Designing a minibinder for a staphylococcal DUF488 family protein

The target, a DUF488 family protein from an unclassified Staphylococcus: MTIKIERIYDKQPSSGLRILVDRVWPRGVAKKDAQLDHWLKEVGPTKKLRQWFDHDPEKFESFKEKYIAELQNNASQHESYQQLADIAADTDKKIILLYAAKDTTYNHAIILRDCLEKGTIKTQ

The starting binder, 68 residues long: QSLKDMADDYFADHGPEGLLAYLESLGVDVSGVELKGTAEEAKADPRLTERTEDKFMDAVEAYEAQQQ

Here is the predicted structure of the unmutated complex.
């Protein structure tokens, strides 16, 4: 499987199966223009964890551990992750994980790609 | 579909200004919701959108609690 992560605001949207993995819809993007195949908002970090992280690169390693624990233990997030994993396994298309965060290195989409590639989170 | 899910979809379809008007029309108290920044500013700083959405969800939750 081929997984690319990309800001939803990039000028040249990549072709493939386009999946938004943010809980919060990105302002300034009309749904009809986003060309999404899926919006898996429940796979994103919880409000509490997102606010604690506050996009702070110094917290990223702790954020990663906490987010993986949420994905393993929170029922709605785990179910949404299972759906993401099933989609990735069932398609020959490139998977495009879309996110709004400005930091292209220290964001939750990087964590999701790593988890999918390594099988970090148990799935069926 | 919960009001929170409808609000998320409405925000995606109509933006924060549209959602504000929609929630007001339903009688939701949105007096605590400030629409900070332009779409271009929110694009540069996603925390603007996140903070606004959090306030919308707080207002929806308060409204739903009153409906019990």
């Amino acid at each position: 499987m081929t997984i690319k992560i990309e800001r939803i605001y990039d000028k040249q949207p990549s072709s493939g199966l386009r999946i938004l993995v943010d809980r919060v819809w990105p302002r300034g993007v009309a749904k009809k223009d986003a060309q999404l195949d899926h919006w898996l908002k429940e796979v994103g970090p919880t409000k509490k964890l997102r606010q604690w992280f506050d996009h702070d690169p110094e917290k990223f390693e702790s954020f990663k551990e906490k987010y993986i624990a949420e994905l393993q233990n929170n029922a709605s997030q785990h179910e949404s992750y299972q759906q993401l994993a099933d989609i990735a396994a069932d398609t020959d298309k490139k998977i495009i994980l879309l996110y709004a965060a400005k930091d292209t290195t220290y964001n939750h989409a990087i964590i999701l790609r790593d988890c999918l590639e390594k099988g970090t989170i148990k799935t069926q | 579909q919960s009001l929170k899910d409808m609000a998320d979809d409405y925000f995606a379809d109509h933006g924060p200004e549209g959602l504000l008007a929609y929630l007001e029309s339903l009688g939701v108290d949105v007096s605590g919701v400030e629409l900070k920044g332009t779409a271009e500013e929110a694009k540069a700083d996603p925390r603007l959108t996140e903070r606004t959405e959090d306030k919308f969800m707080d207002a929806v939750e308060a409204y739903e609690a009153q409906q019990q």

The site lies largely in the target's loops, including the stretch from R23 to A30 and the pair D54 and H55, with helices contributing K31, K41, K47, R50 and Q51. It is rich in basic side chains. All structures and binding effects here are computed, not measured. Each mutant is compared with the parent, the best design up to that point, and replacements always refer to the binder.

Problem 1. Which is predicted to bind more tightly, K43I + D54E or the parent?

Solution. The parent, by far. Binder K43, in helix 3, rests against target Y9, and its backbone hydrogen-bonds to R7. Binder D54, in helix 4, touches target K47, forms a salt bridge with R50 and hydrogen-bonds to Q51. The mutant cannot be placed reliably on the target, and neither replacement can be blamed alone.

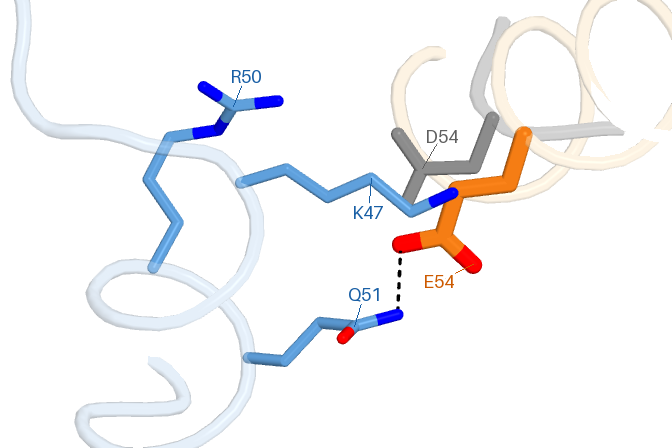
D54E with target K47, R50 and Q51, showing the old side chain in gray, the new one in orange and target residues in blue. Here and below, any dashes link polar atoms that lie close in one sampled model; a bond that most other predictions lack is treated as absent in the text.

Problem 2. How does D5S + K36I alter predicted recognition of the target?

Solution. Recognition worsens. In helix 1, serine gives up the salt bridge from binder D5 to target K41. Loop position 36 keeps its backbone hydrogen bond to target R27, although binder E17 loses its salt bridge there. The missing acid is a plausible cause, but the replacements are not separated.

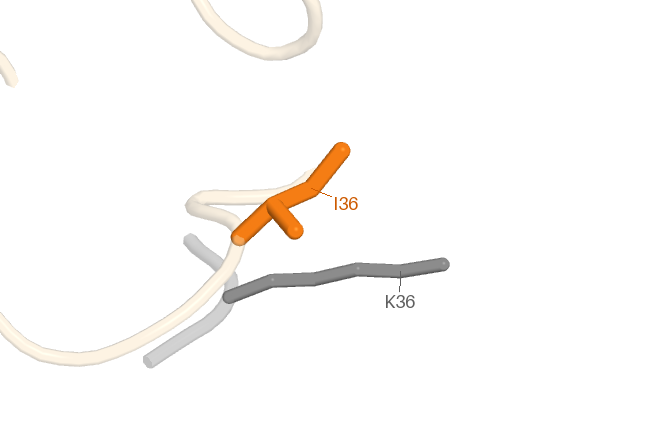
K36I, with no target residue near enough to be drawn.

Problem 3. In the model, does F11W tighten or loosen the complex?

Solution. It tightens it, and this mutant becomes the parent. Both phenylalanine and tryptophan at this helix 1 position lie against target W25. The larger ring probably covers more of that aromatic side chain, while binder P46 loses a contact with target A100 at no evident cost.

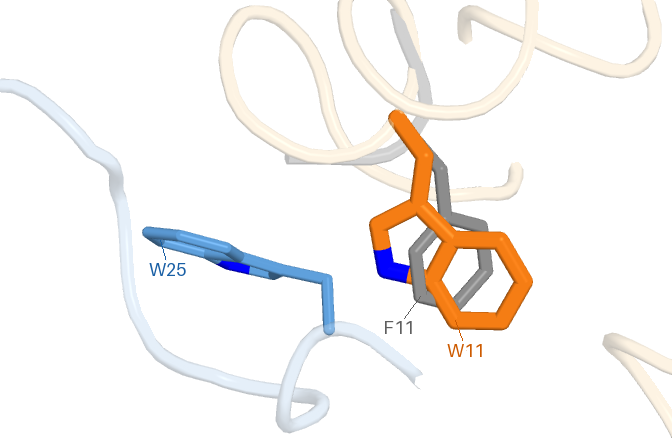
F11W beside target W25.

Problem 4. Would ordering R47H be expected to give me a better binder?

Solution. No, a worse one. Binder R47, in helix 4, forms a salt bridge with target D54 and leans on H55. Histidine still touches H55 and hydrogen-bonds to target D54, including its backbone. Being mostly neutral, it seems an incomplete substitute for the charge pair.

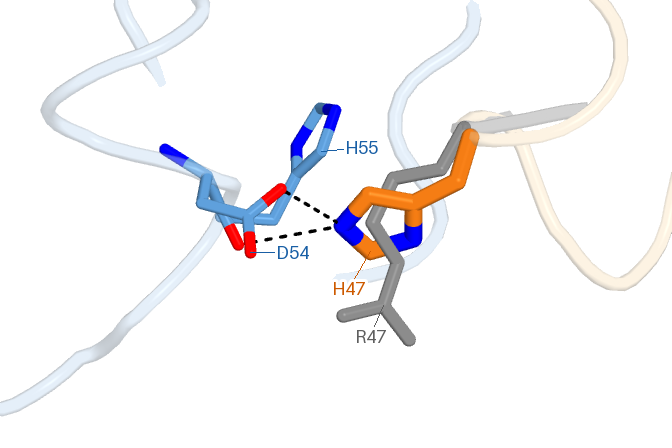
R47H with target D54 and H55.

Problem 5. Compare E50Y with the parent: which has the higher predicted affinity?

Solution. The parent does. Binder E50, in helix 4, forms a salt bridge with target R50 and a hydrogen bond with H55. Tyrosine lies against target V24 and R50 but makes neither bond, and salt bridges elsewhere rearrange. The added packing apparently cannot repay the polar losses.

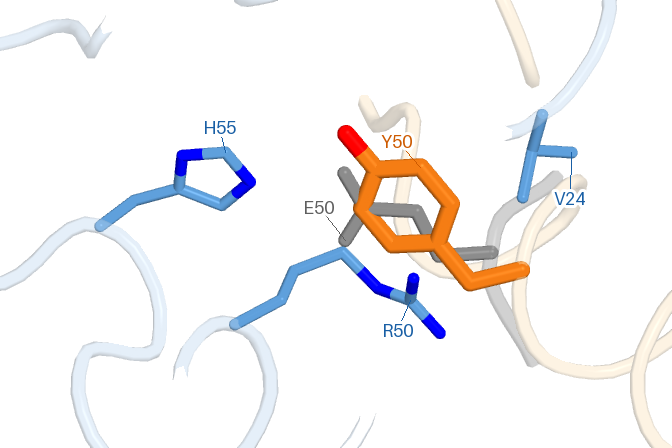
E50Y among target V24, R50 and H55.

Problem 6. What does R47L do to modelled recognition?

Solution. Recognition worsens sharply. Leucine can neither pair with target D54, as arginine does, nor hydrogen-bond to it, as histidine does, and no dependable binding arrangement emerges. This suggests that the position needs a polar partner for the target's acid, preferably a positive one.

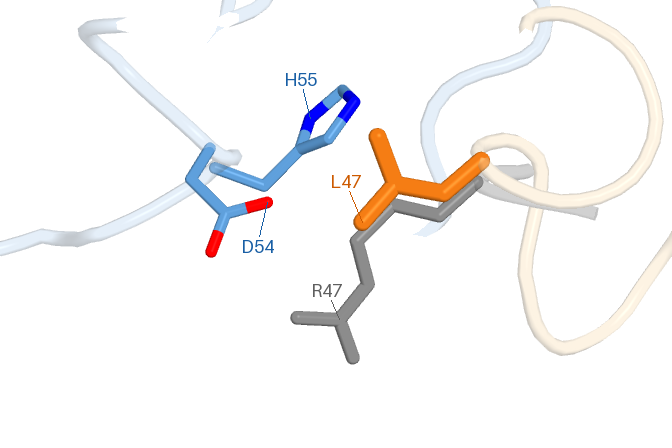
R47L with target D54 and H55.

Problem 7. Does D8N + P46S tighten or loosen the computed complex?

Solution. It loosens it. Binder D8, in helix 1, pairs with target K41, whereas asparagine only grazes it. Binder D5 also loses its bridge to that lysine, though D9 gains one. In helix 4, serine trades proline's contacts with target H55 and A101 for A100. Either replacement could be responsible.

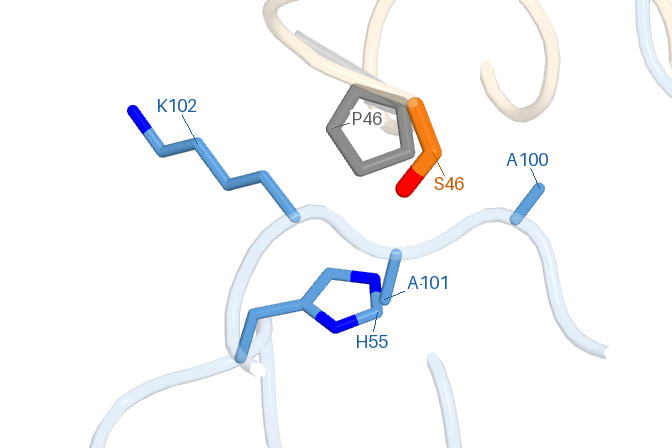
P46S near target H55, A100, A101 and K102.

Problem 8. Should I expect a better binder from D5A?

Solution. No, a worse one. Alanine removes an unfavorable approach of binder D5 to target E42, but also the salt bridge to K41. Binder A12 and E17 lose contacts with target K31 and R27, respectively. The acid seems worth keeping despite its like-charged neighbor, which may also explain the D5S + K36I result.

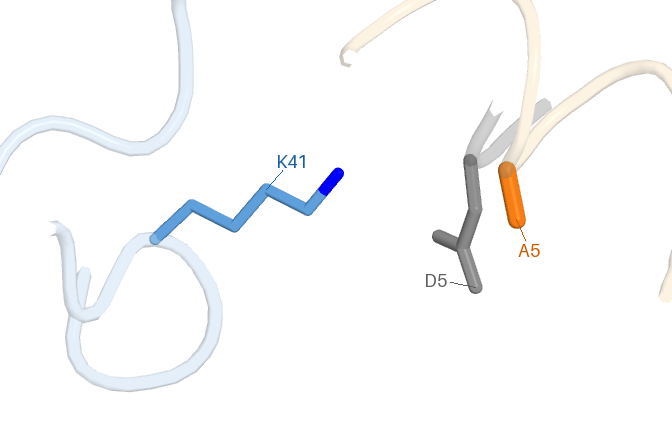
D5A beside target K41.

Problem 9. Which binds more tightly in the model, G37A + E50Y or the parent?

Solution. The parent, by a wide margin. Tyrosine again forfeits the bonds to target R50 and H55. Alanine keeps the backbone hydrogen bond from loop position 37 to target R27, but neighboring binder K36 loses its own. Since E50Y alone costs less, G37A probably adds harm, perhaps because the loop needs glycine's flexibility.

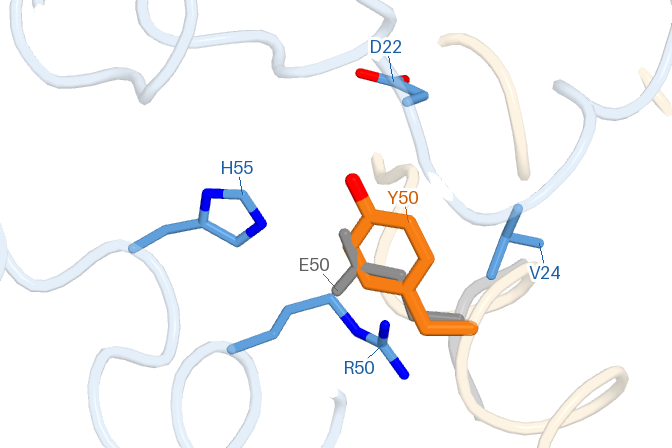
E50Y with target D22, V24, R50 and H55.

Problem 10. How does E50Q change predicted recognition?

Solution. Recognition becomes much worse. Glutamine has nearly glutamate's shape but no charge, and it only brushes target V24, R50 and H55. Contacts gained elsewhere do not compensate. It may fare worse than tyrosine because it loses the same bonds without offering a ring for packing.

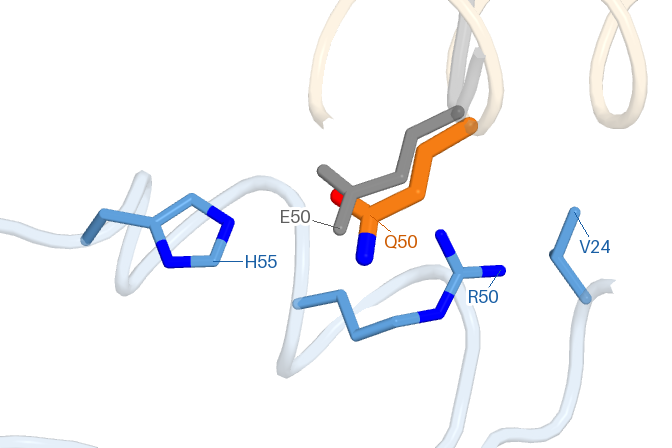
E50Q among target V24, R50 and H55.

Problem 11. Is the modelled complex tighter or looser with E53Y?

Solution. Much tighter, and this mutant becomes the parent. Position 53, in helix 4, lies against target V24 before and after. An aromatic ring plausibly suits that nonpolar neighbor better than a carboxylate does. The gain comes even though binder E50 loses its salt bridge to target R50, so that bridge cannot be the whole value of E50.

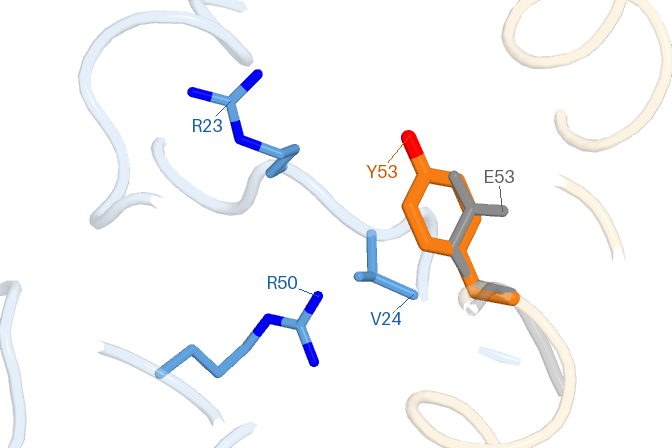
E53Y with target R23, V24 and R50.

Problem 12. Would T38H + K43Q give me a better predicted binder?

Solution. No, a worse one. Binder loop residue T38 scarcely reaches target R27, while histidine presses against it and adds a hydrogen bond. However, binder G37 loses its backbone bond to the same arginine. Glutamine at 43 keeps the contacts with target R7 and Y9. The loop may be disturbed, though neither replacement is tested alone.

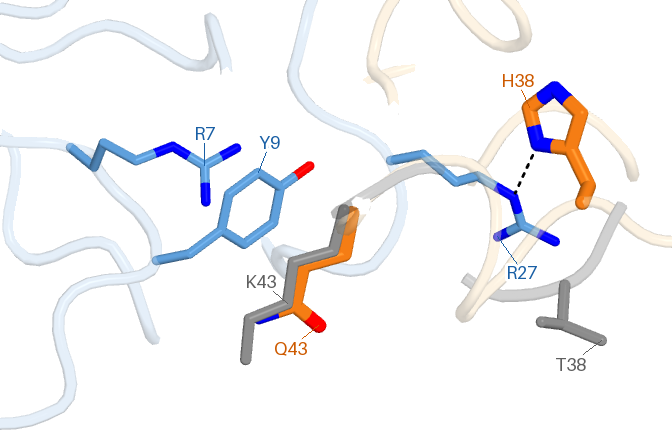
K43Q and T38H with target R7, Y9 and R27.

Problem 13. Between Y53F and the parent, which is predicted to hold the target more tightly?

Solution. The parent, by far. Phenylalanine still lies against target V24 and also touches R23, while binder A12 loses a backbone hydrogen bond to target K31. The replacement removes only a hydroxyl, so that group appears important, but the contacts do not show why.

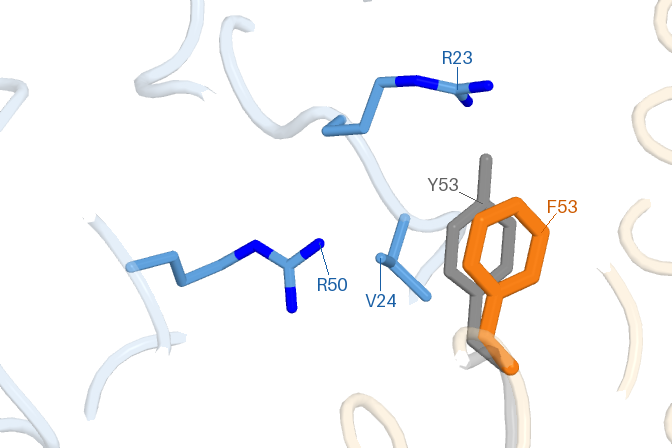
Y53F with target R23, V24 and R50.

Problem 14. How does D54N affect computed recognition?

Solution. Recognition worsens greatly. Asparagine at binder position 54 touches target K47 and Q51, but loses the salt bridge to R50 and the hydrogen bond to Q51. Binder E50 also slips away from target R50. With size almost unchanged, the lost charge is the likely cause.

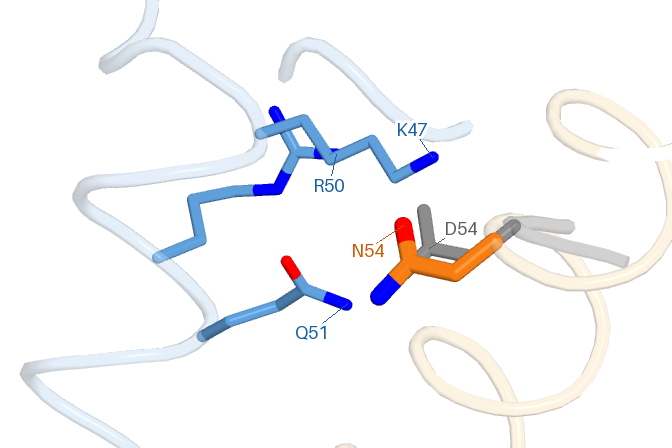
D54N with target K47, R50 and Q51.

Problem 15. In the model, does D5Q + P46K tighten or loosen the complex?

Solution. It loosens it greatly. Glutamine loses binder D5's bridge to target K41. Lysine at 46 gains a bridge to target D22 and touches A100 as well as A101. The new charge pair does not rescue the mutant, and the lost acid and lost proline may both contribute.

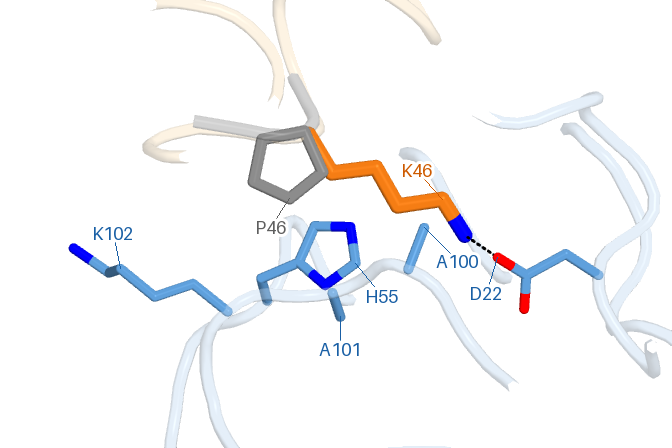
P46K with target D22, H55, A100, A101 and K102.

Problem 16. Would ordering G18R + K36E be expected to improve on my current binder?

Solution. Yes, and this mutant becomes the parent. Position 18, in helix 2, makes no lasting target contact with either residue, and position 36 keeps its backbone bond to target R27. The contacts therefore leave the gain unexplained. Replacing glycine may steady the helix, or glutamate may suit the basic site, but neither replacement can take the credit alone.

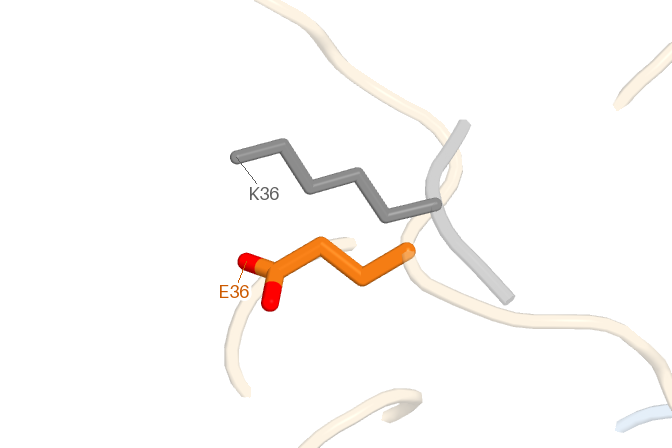
K36E, with no target residue close enough to appear.

Problem 17. Compare D54Y with the parent: which has the tighter predicted binding?

Solution. The parent does. Tyrosine rests against target K47 and Q51 but lacks aspartate's bonds to R50 and Q51, and binder Y53 loses contact with target R23. The penalty is smaller than with asparagine, although the parents differ. A ring may recover some packing without replacing the charge.

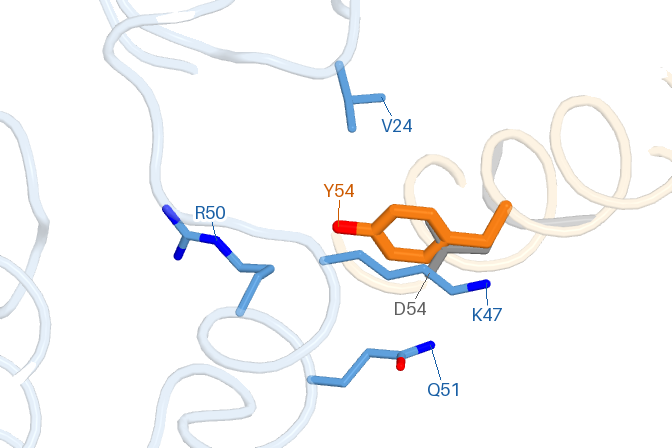
D54Y with target V24, K47, R50 and Q51.

The best design overall carries F11W + G18R + K36E + E53Y. It is predicted to bind far better than the starting design, with a confidently modelled interface.

Its sequence: QSLKDMADDYWADHGPERLLAYLESLGVDVSGVELEGTAEEAKADPRLTERTYDKFMDAVEAYEAQQQ

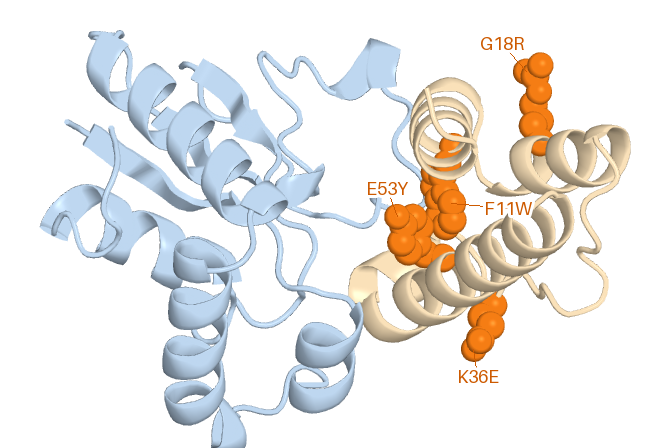
The whole final complex, with the target in pale blue, the binder in pale orange and the side chains that differ from the start as orange spheres.

The predictions favor a binder that combines aromatic packing with well-placed charges. Tryptophan suits position 11, against target W25, and tyrosine suits position 53, against target R23 and V24. Helix 4 also needs arginine at 47 for target D54, glutamate at 50 for target R50 and H55, and aspartate at 54 for target R50 and Q51. In helix 1, they favor aspartate at 5 for target K41 and, less certainly, at 8.

Target R27 is held by binder E17 and by the backbone at 36 and 37, where glycine at 37 looks worth preserving. R18 and E36 are favored as a pair. K43 and P46 are sensible to keep, although they are only changed alongside other residues.

The predictions argue against neutralizing the charges at 5, 47, 50 and 54, removing the hydroxyl of Y53, or putting rings where the charged residues at 47, 50 and 54 make polar bonds. A newly gained contact is not enough to justify a mutant when it comes at the cost of established ones.